# Reshaping a nanobody against an iron-sulfur cluster assembly protein

The target is an iron-sulfur cluster assembly accessory protein from Hyphomicrobiales, and the binder is a 125-residue nanobody. Every structure and every effect on binding here is a computational judgment, not a measurement.

Target sequence: MNFTITPAAEKFVRLMLRADGGATSGFRLAVTPGGCSGLSADIAVLPAPSAGDAIVERNGVRFFLPAESRLLLDGVTIDFADTPAQTGLVFRDPKARSCSSHG

Starting nanobody: DVQLVESGGGLVQPGGSLRLSCAASGFTFRTSAMGWFRQAPGKEREFIGAIGLVIDRTYYADSEQGRFTISRDNSKNTLYLQMNSLRPEDTAVYYCAKVKRVPYRATDPEDYGYWGQGTLVTVSS

The two are predicted to dock like this:
Amino acid sequence: MNFTITPAAEKFVRLMLRADGGATSGFRLAVTPGGCSGLSADIAVLPAPSAGDAIVERNGVRFFLPAESRLLLDGVTIDFADTPAQTGLVFRDPKARSCSSHG
Amino acid sequence: DVQLVESGGGLVQPGGSLRLSCAASGFTFRTSAMGWFRQAPGKEREFIGAIGLVIDRTYYADSEQGRFTISRDNSKNTLYLQMNSLRPEDTAVYYCAKVKRVPYRATDPEDYGYWGQGTLVTVSS
């Protein structure tokens, strides 16, 4: 799988890791489909991966990714938003054109 | 296991003040987005205010007009709601809640995955 993380999202994840993480900690992303709203995720800082997680590094940030998350994140850009309508990590998925029915 | 336990509810006279507490466990408290909601009898659950994921940025419903303040104490894993100038229409069960998923909308109870049992606040002469 290949995914990209923007500088803004990386900064957020690093802040969470510093607030709660130890030397072996990683940022767990449990991603699920969201229909027209796009992908969403449960997020956590954990001291070790859960059973079945892969350890994936991007830009020096350690991620713990369940199998479904690894599939859903392929080709995705992880960005960050801080607006009233949308806060936290945002998953920009070029495959997710659900609200554009005729292309 | 995520647990949220509200306390501090009770009977208070109009114009009075009350501080609610939400004791939290089972998750990393300082990096979690949390909110306060209330539900009066026969009404839908109403957003009061929220506090953000990492930076303690707060957001309040316009209806509160500066009467309520959200804060947290990370050393005690406790979220607070300070309520001032209370009115009979503030009578409700008050709930704290934790955001589960990102991205989220702070005012939408469907974006909160974990809820406390509630604490009753009665504002009456």

Numbering runs sequentially along each chain, without an antibody scheme. The nanobody's CDR3 lies against a target strand, where V102 pairs backbones with target A41 and R101 forms a salt bridge with target D42. P103 and Y104 continue toward the target loop around T87. In CDR2, L53 and V54 cover a hydrophobic helix face at target F12 and M16, while R57 pairs with target D82. CDR1 rests on the same helix, reaching target A19 and D20.

Each mutant is made from, and compared with, the best design so far, which I call the template.

## 1. T28H+P103N

Binder T28 rests against target D20, and P103 against target S40, Q86 and L89. The mutant is predicted to associate far less readily than the template. No reliable complex emerges. Losing proline's rigidity may loosen CDR3, but the histidine could also be responsible.

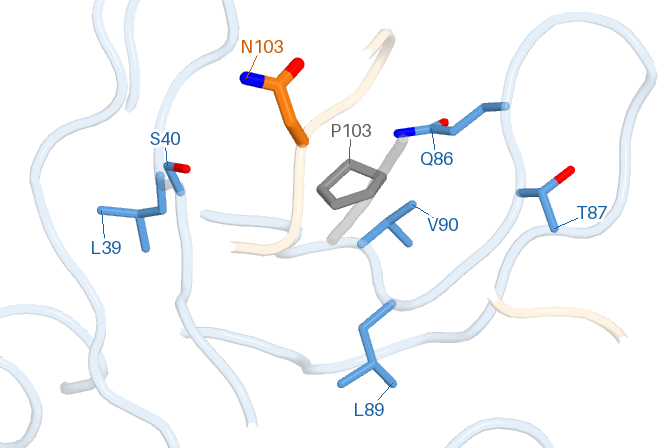
P103N near target S40, Q86 and L89, with the old side chain gray, the new one orange and target residues blue. Only one of the repeated predictions is pictured each time, with dashes for its possible hydrogen bonds; the description keeps to bonds found in a majority of the models.

## 2. R101Y+Y104L

Besides its salt bridge, binder R101 hydrogen-bonds to target T32 and S40, while Y104 lies on target T87 and pairs backbones with it. Computed affinity turns out much lower, with no dependable docking. Tyrosine cannot reproduce arginine's charge, nor leucine a flat ring, and either loss could matter.

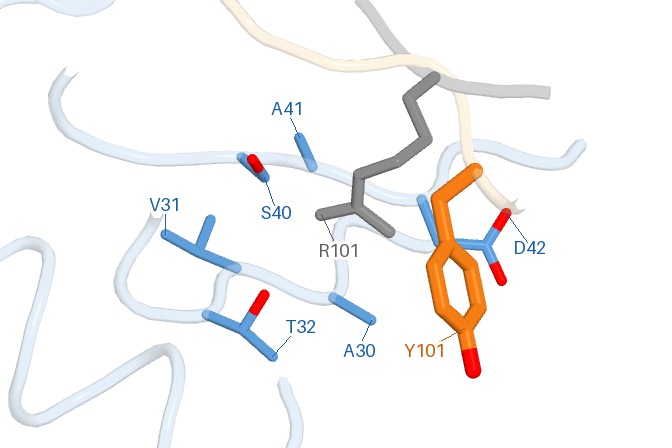
R101Y beside target T32, S40 and D42.

## 3. Y104S

Here only the binder's ring over target T87 is replaced. The prediction classes this substitution as strongly affinity-reducing, and the nanobody's placement becomes uncertain. Serine could still make the backbone hydrogen bond, so I infer that the side chain's packing matters too.

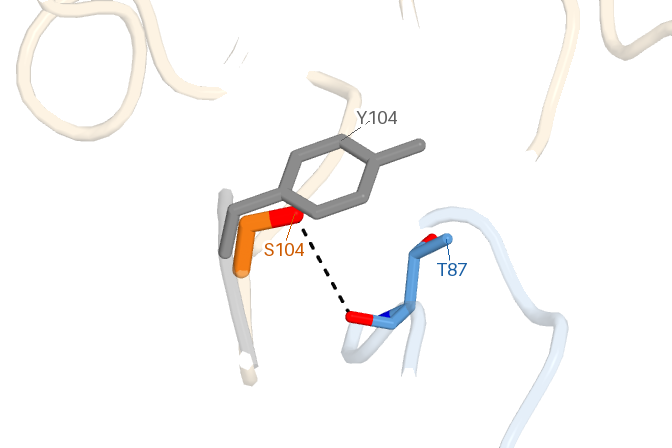
Y104S beside target T87.

## 4. Y104Q

The same tyrosine on target T87 becomes glutamine. Predicted affinity probably sinks far below the template's, again without a convincing complex. A longer polar side chain does not rescue the position, suggesting that the ring's broad surface counts for more than reach.

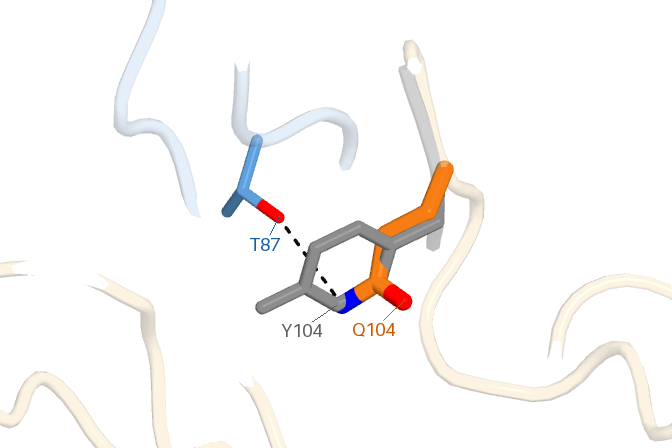
Y104Q with target T87.

## 5. R101L

Leucine replaces the binder arginine that engages target T32, S40 and D42. This mutant is expected to associate far less readily, and no binding mode can be assigned. A short, branched hydrocarbon offers neither arginine's polar bonds nor its flexible reach, and either may be needed along this strand.

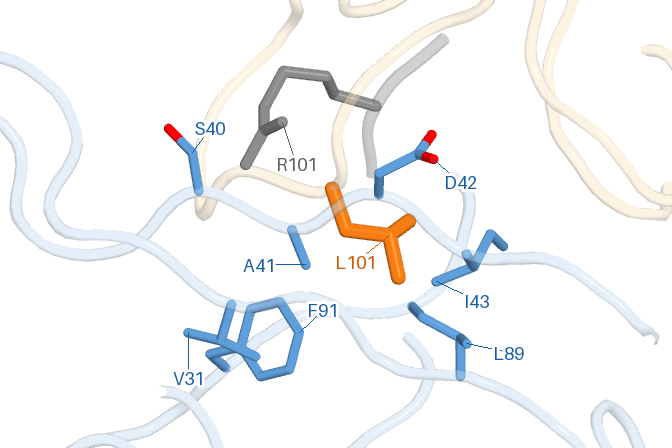
R101L among target S40, A41, D42 and I43.

## 6. T28S+A106P

Binder T28 touches target D20, while A106 in CDR3 has no steady partner. Modelled affinity turns out higher, and both substitutions enter the template. S28 hydrogen-bonds to target D20, and P106 settles against target P84. A small hydroxyl suits the carboxylate and proline may stiffen the loop, though I cannot divide the credit.

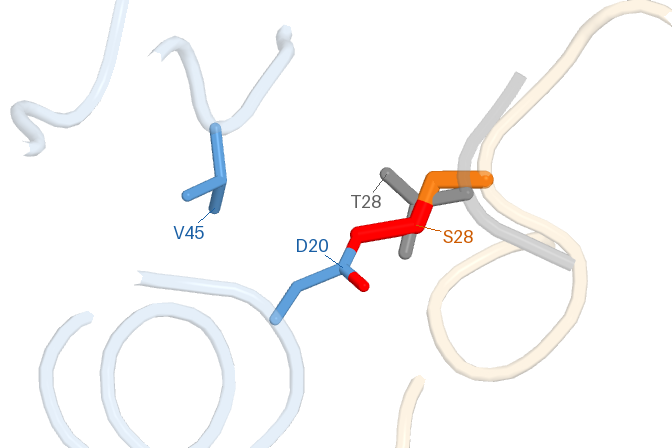
T28S near target D20 and V45.

## 7. T31V+Y104N

In the new template, binder T31 hydrogen-bonds to target D20, and Y104 still covers target T87. The pair is computed to be affinity-reducing. V31 touches target M16 instead, while N104 keeps the backbone bond to T87 and trades packing for another hydrogen bond. Binder K100 also loses a salt bridge that the template makes with target D42. The missing threonine hydroxyl and the missing ring are both plausible causes.

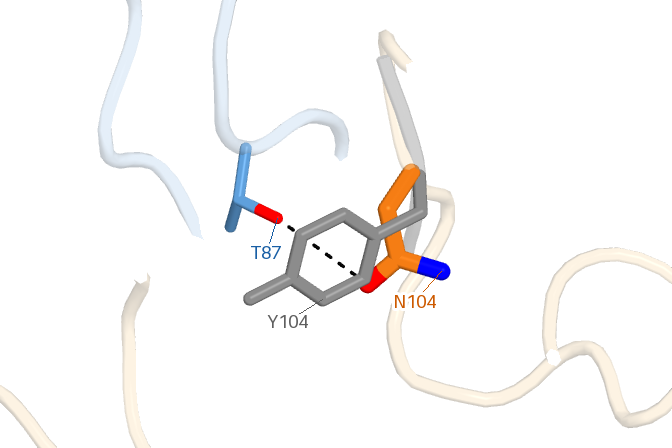
Y104N next to target T87.

## 8. G52N

Binder G52, in CDR2, makes no lasting contact with the target. With asparagine there, predicted affinity probably falls far below the template's, and no trustworthy pose remains. Contacts do not explain this; perhaps the added side chain is hard to accommodate among this template's neighbouring residues.

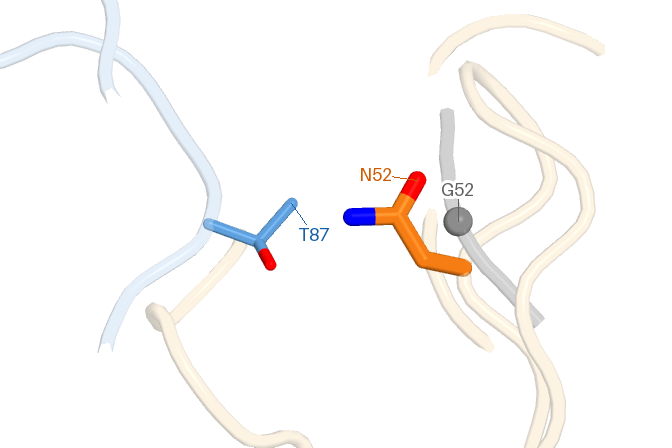
G52N near target T87.

## 9. V54L+R101M

Binder V54 touches target L15 and M16, and R101 hydrogen-bonds to target T32 and S40. The mutant is predicted to associate about as readily as the template, which stays. L54 meets target F12 and L15, and M101 lies along target S40, A41 and D42. Unbranched methionine may mimic arginine's stem better than leucine does, although V54L or the newer template could be compensating.

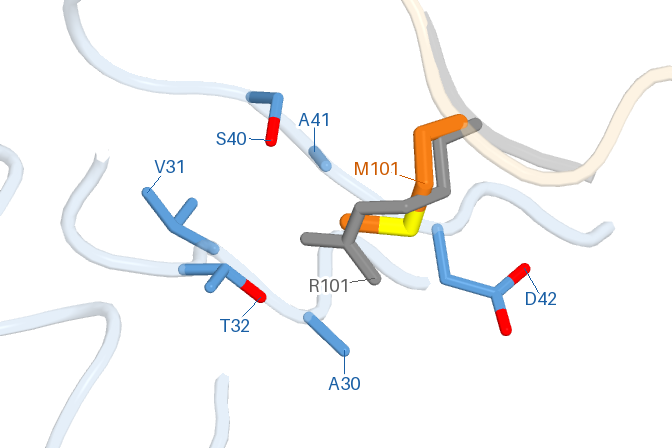
R101M beside target T32, S40, A41 and D42.

## 10. S28N+V102I

Binder S28 bonds to target D20, and V102 nestles among target A41, I43 and L89. Computed affinity comes out lower. N28 keeps the hydrogen bond, while I102 retains backbone pairing with A41 but shifts its packing from that residue to target F91. Both replacements are larger, so either may fit less comfortably despite making new contacts.

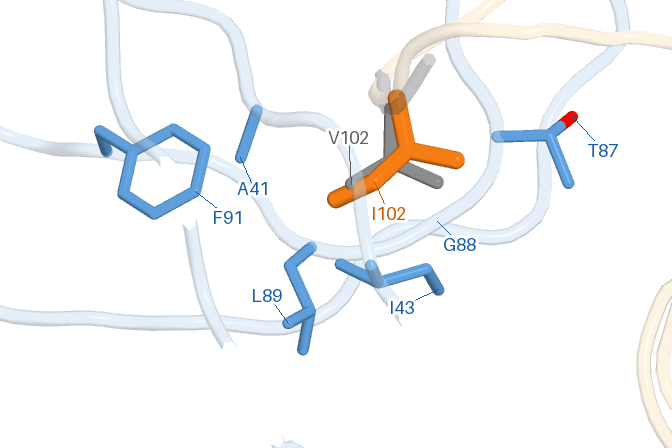
V102I among target A41, I43, L89 and F91.

## 11. S28I+Y59F

Both substitutions remove a binder hydroxyl: that of S28 bonds to target D20, whereas Y59 has no steady partner. The predicted classification is affinity-reducing. I28 merely leans on D20, and F59 grazes target D82. Putting hydrocarbon against a carboxylate is a likely cost, though it is not isolated here.

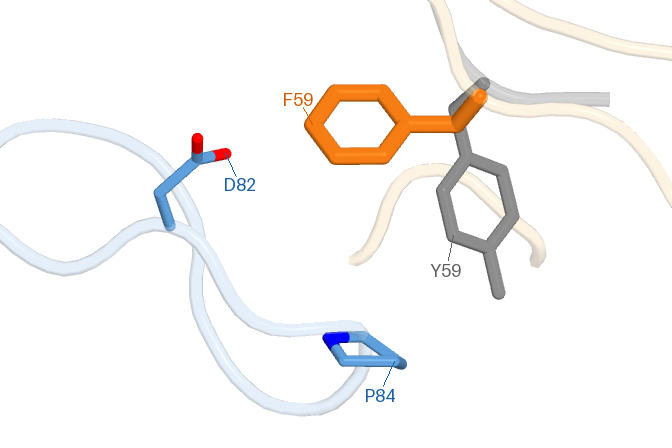
Y59F near target D82 and P84.

## 12. S28T+R30N

Binder S28, bonded to target D20, reverts to threonine, and R30, which skims target A19, becomes asparagine. Modelled affinity probably slips below the template's. T28 still bonds to D20 and N30 still skims A19, so local contacts explain little. The binder's K100 salt bridge disappears, but it also does so in mutant 9 without a net penalty.

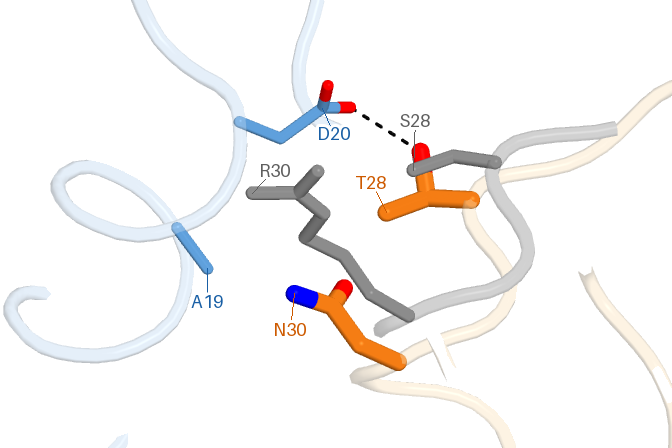
S28T+R30N beside target A19 and D20.

## 13. P106M

Binder P106 sits against target P84. The methionine mutant is expected to associate about as readily as the template, so proline stays. M106 pairs backbones with target P84 and touches both it and T87, while binder K100 again loses its salt bridge. Gains and losses may cancel; in any case, proline's ring appears dispensable.

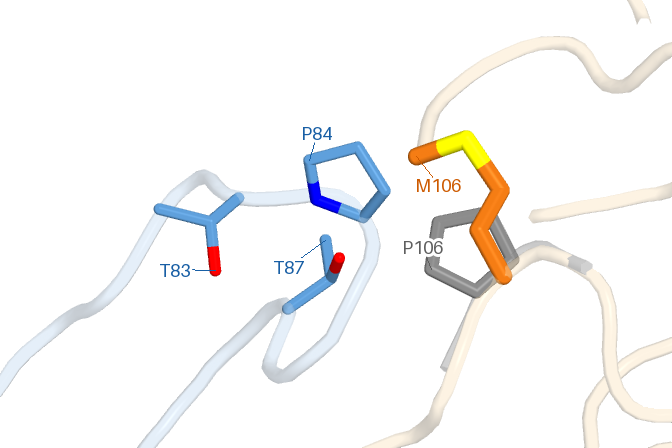
P106M with target T83, P84 and T87.

## 14. G52N+Y104F

Binder G52 has no steady contact, and Y104 lies on target T87. Predicted affinity turns out higher, and this mutant becomes the template. F104 preserves the packing and backbone bond, while N52 only brushes target F12. Around them, binder V54 gains target F12, I55 reaches target F80 and Y59 hydrogen-bonds to target T87, as L53 leaves F12 and K100 leaves target D42.

Since G52N alone is so damaging, Y104F evidently changes its context. Removing the tyrosine hydroxyl may give CDR2 room to resettle, but without Y104F alone I cannot say whether asparagine helps.

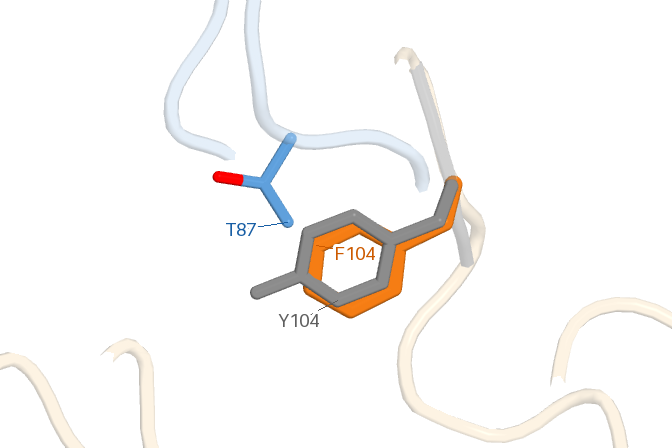
Y104F beside target T87.

## 15. V54Y+V102I

Binder V54 now covers target F12, L15 and M16, and V102 contacts target A41, I43, L89 and F91. The prediction classes this pair as strongly affinity-reducing. Y54 extends to target I43 and F80, I102 stops packing against A41 and F91, and binder T31 loses target D20. Both enlarged side chains touch I43, so they may overfill a shared hydrophobic patch.

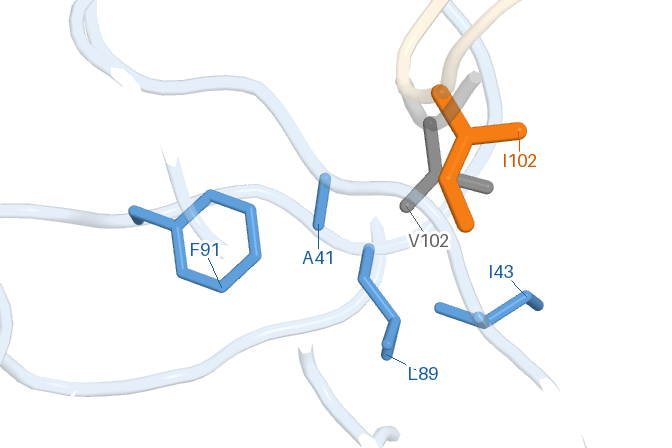
V102I with target A41, I43, L89 and F91.

## 16. R57F+R105G

Binder R57 forms a salt bridge with target D82, while R105 only just reaches target A85. Computed affinity probably drops far below the template's. F57 touches D82 without balancing its charge, G105 makes only glancing contacts, and binder T31 loses its hydrogen bond to target D20. I suspect the lost salt bridge, although glycine could also slacken CDR3.

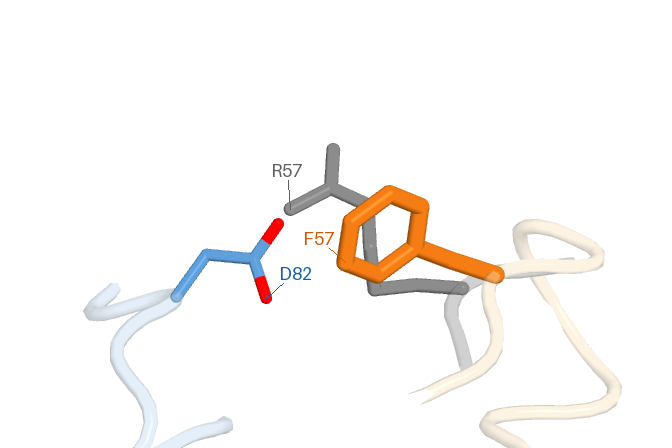
R57F beside target D82.

## 17. R101H+F104I

Binder R101 holds target T32, S40 and D42, and F104 covers target T87. The mutant is predicted to associate far less readily, with no credible docking. Histidine is shorter than arginine and mostly uncharged, and isoleucine lacks a ring, so both CDR3 anchors may be compromised.

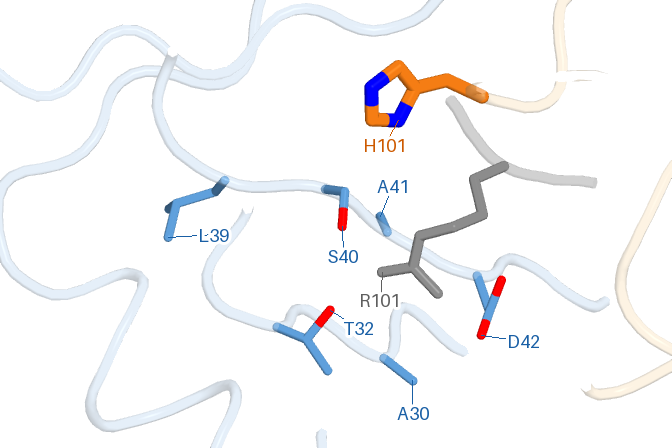
R101H near target T32, S40 and D42.

## 18. A33V

Binder A33, in CDR1, has no consistent target contact. Modelled affinity with valine turns out essentially unchanged, and the template keeps alanine. V33 grazes target T87, binder N52 bonds to that threonine and Y59 reaches target T83, while P103 leaves target Q86 and L89. There seems to be room for valine, but little reward.

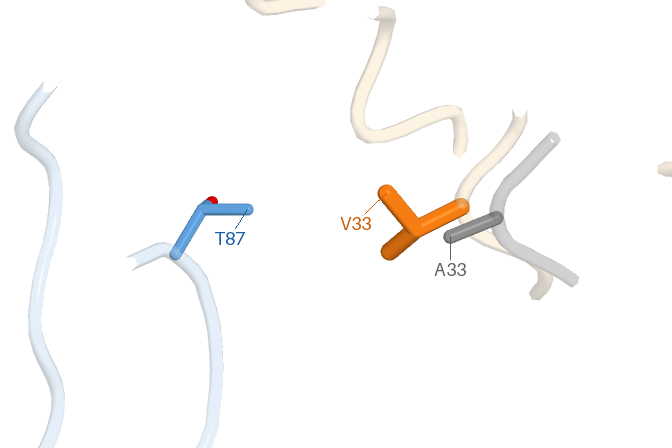
A33V near target T87.

## 19. V99N

Binder V99, near the start of CDR3, also lacks a steady target partner. With asparagine, predicted affinity probably rises above the template's, and the substitution is kept. N99 makes no steady contact either, but binder N52 bonds to target T87, Y59 meets target T83 and P106 regains target P84, while P103 leaves target Q86 and L89. The effect is presumably indirect, through loop shape. Most of these shifts also accompany A33V, so contacts alone do not explain the gain.

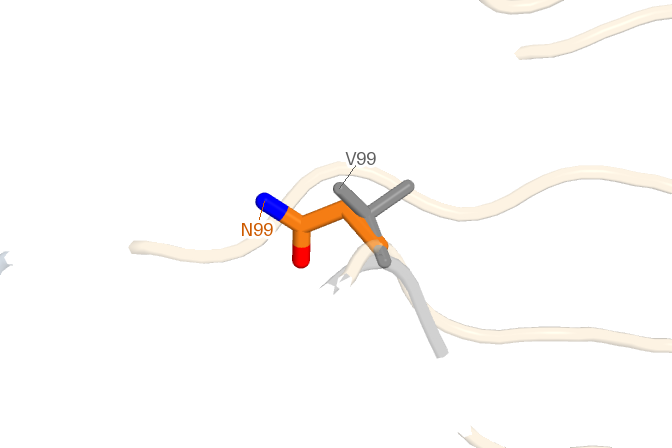
V99N, with no target residue close enough to be drawn.

## What this target wants from a binder

The best design is mutant 19, carrying T28S+G52N+V99N+Y104F+A106P. Its interface is confidently modelled, and it is predicted to bind far better than the starting nanobody.

Final nanobody: DVQLVESGGGLVQPGGSLRLSCAASGFSFRTSAMGWFRQAPGKEREFIGAINLVIDRTYYADSEQGRFTISRDNSKNTLYLQMNSLRPEDTAVYYCAKNKRVPFRPTDPEDYGYWGQGTLVTVSS

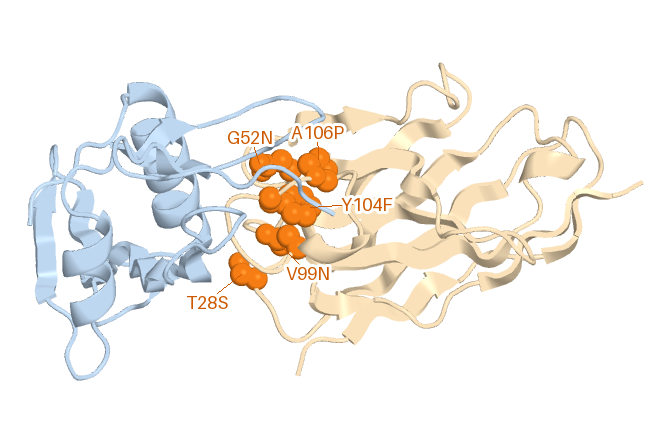
The whole final complex, with the target pale blue, the binder pale orange and side chains that differ from the start as orange spheres.

The predictions favor a CDR3 that pairs backbones with target A41 and T87, through binder positions 102 and 104. At 102 they favor valine, fitted against target I43, L89 and F91. At 104 they favor an aromatic ring, specifically phenylalanine when 52 is asparagine. Position 101 appears to need a long, flexible side chain: arginine complements target T32, S40 and D42, though methionine is tolerated alongside V54L. Proline is worth keeping at 103, while 106 accepts proline or methionine.

Around that core, the predictions favor a modest hydrophobic residue at binder 54 against the target helix, arginine at 57 opposite target D82, and tyrosine at 59 bonding to target D82 and T87. Small hydroxyl residues, S28 and T31, suit target D20, and N99 appears to help from outside the interface. Many of these preferences rest on paired substitutions and remain tentative.

The predictions argue against non-aromatic residues at binder 104, leucine at 101, and N52 combined with Y104. More tentatively, they discourage replacing the polar partners of target D20 and D82 with hydrocarbons, or crowding the hydrophobic patch with isoleucine at 102 or tyrosine at 54.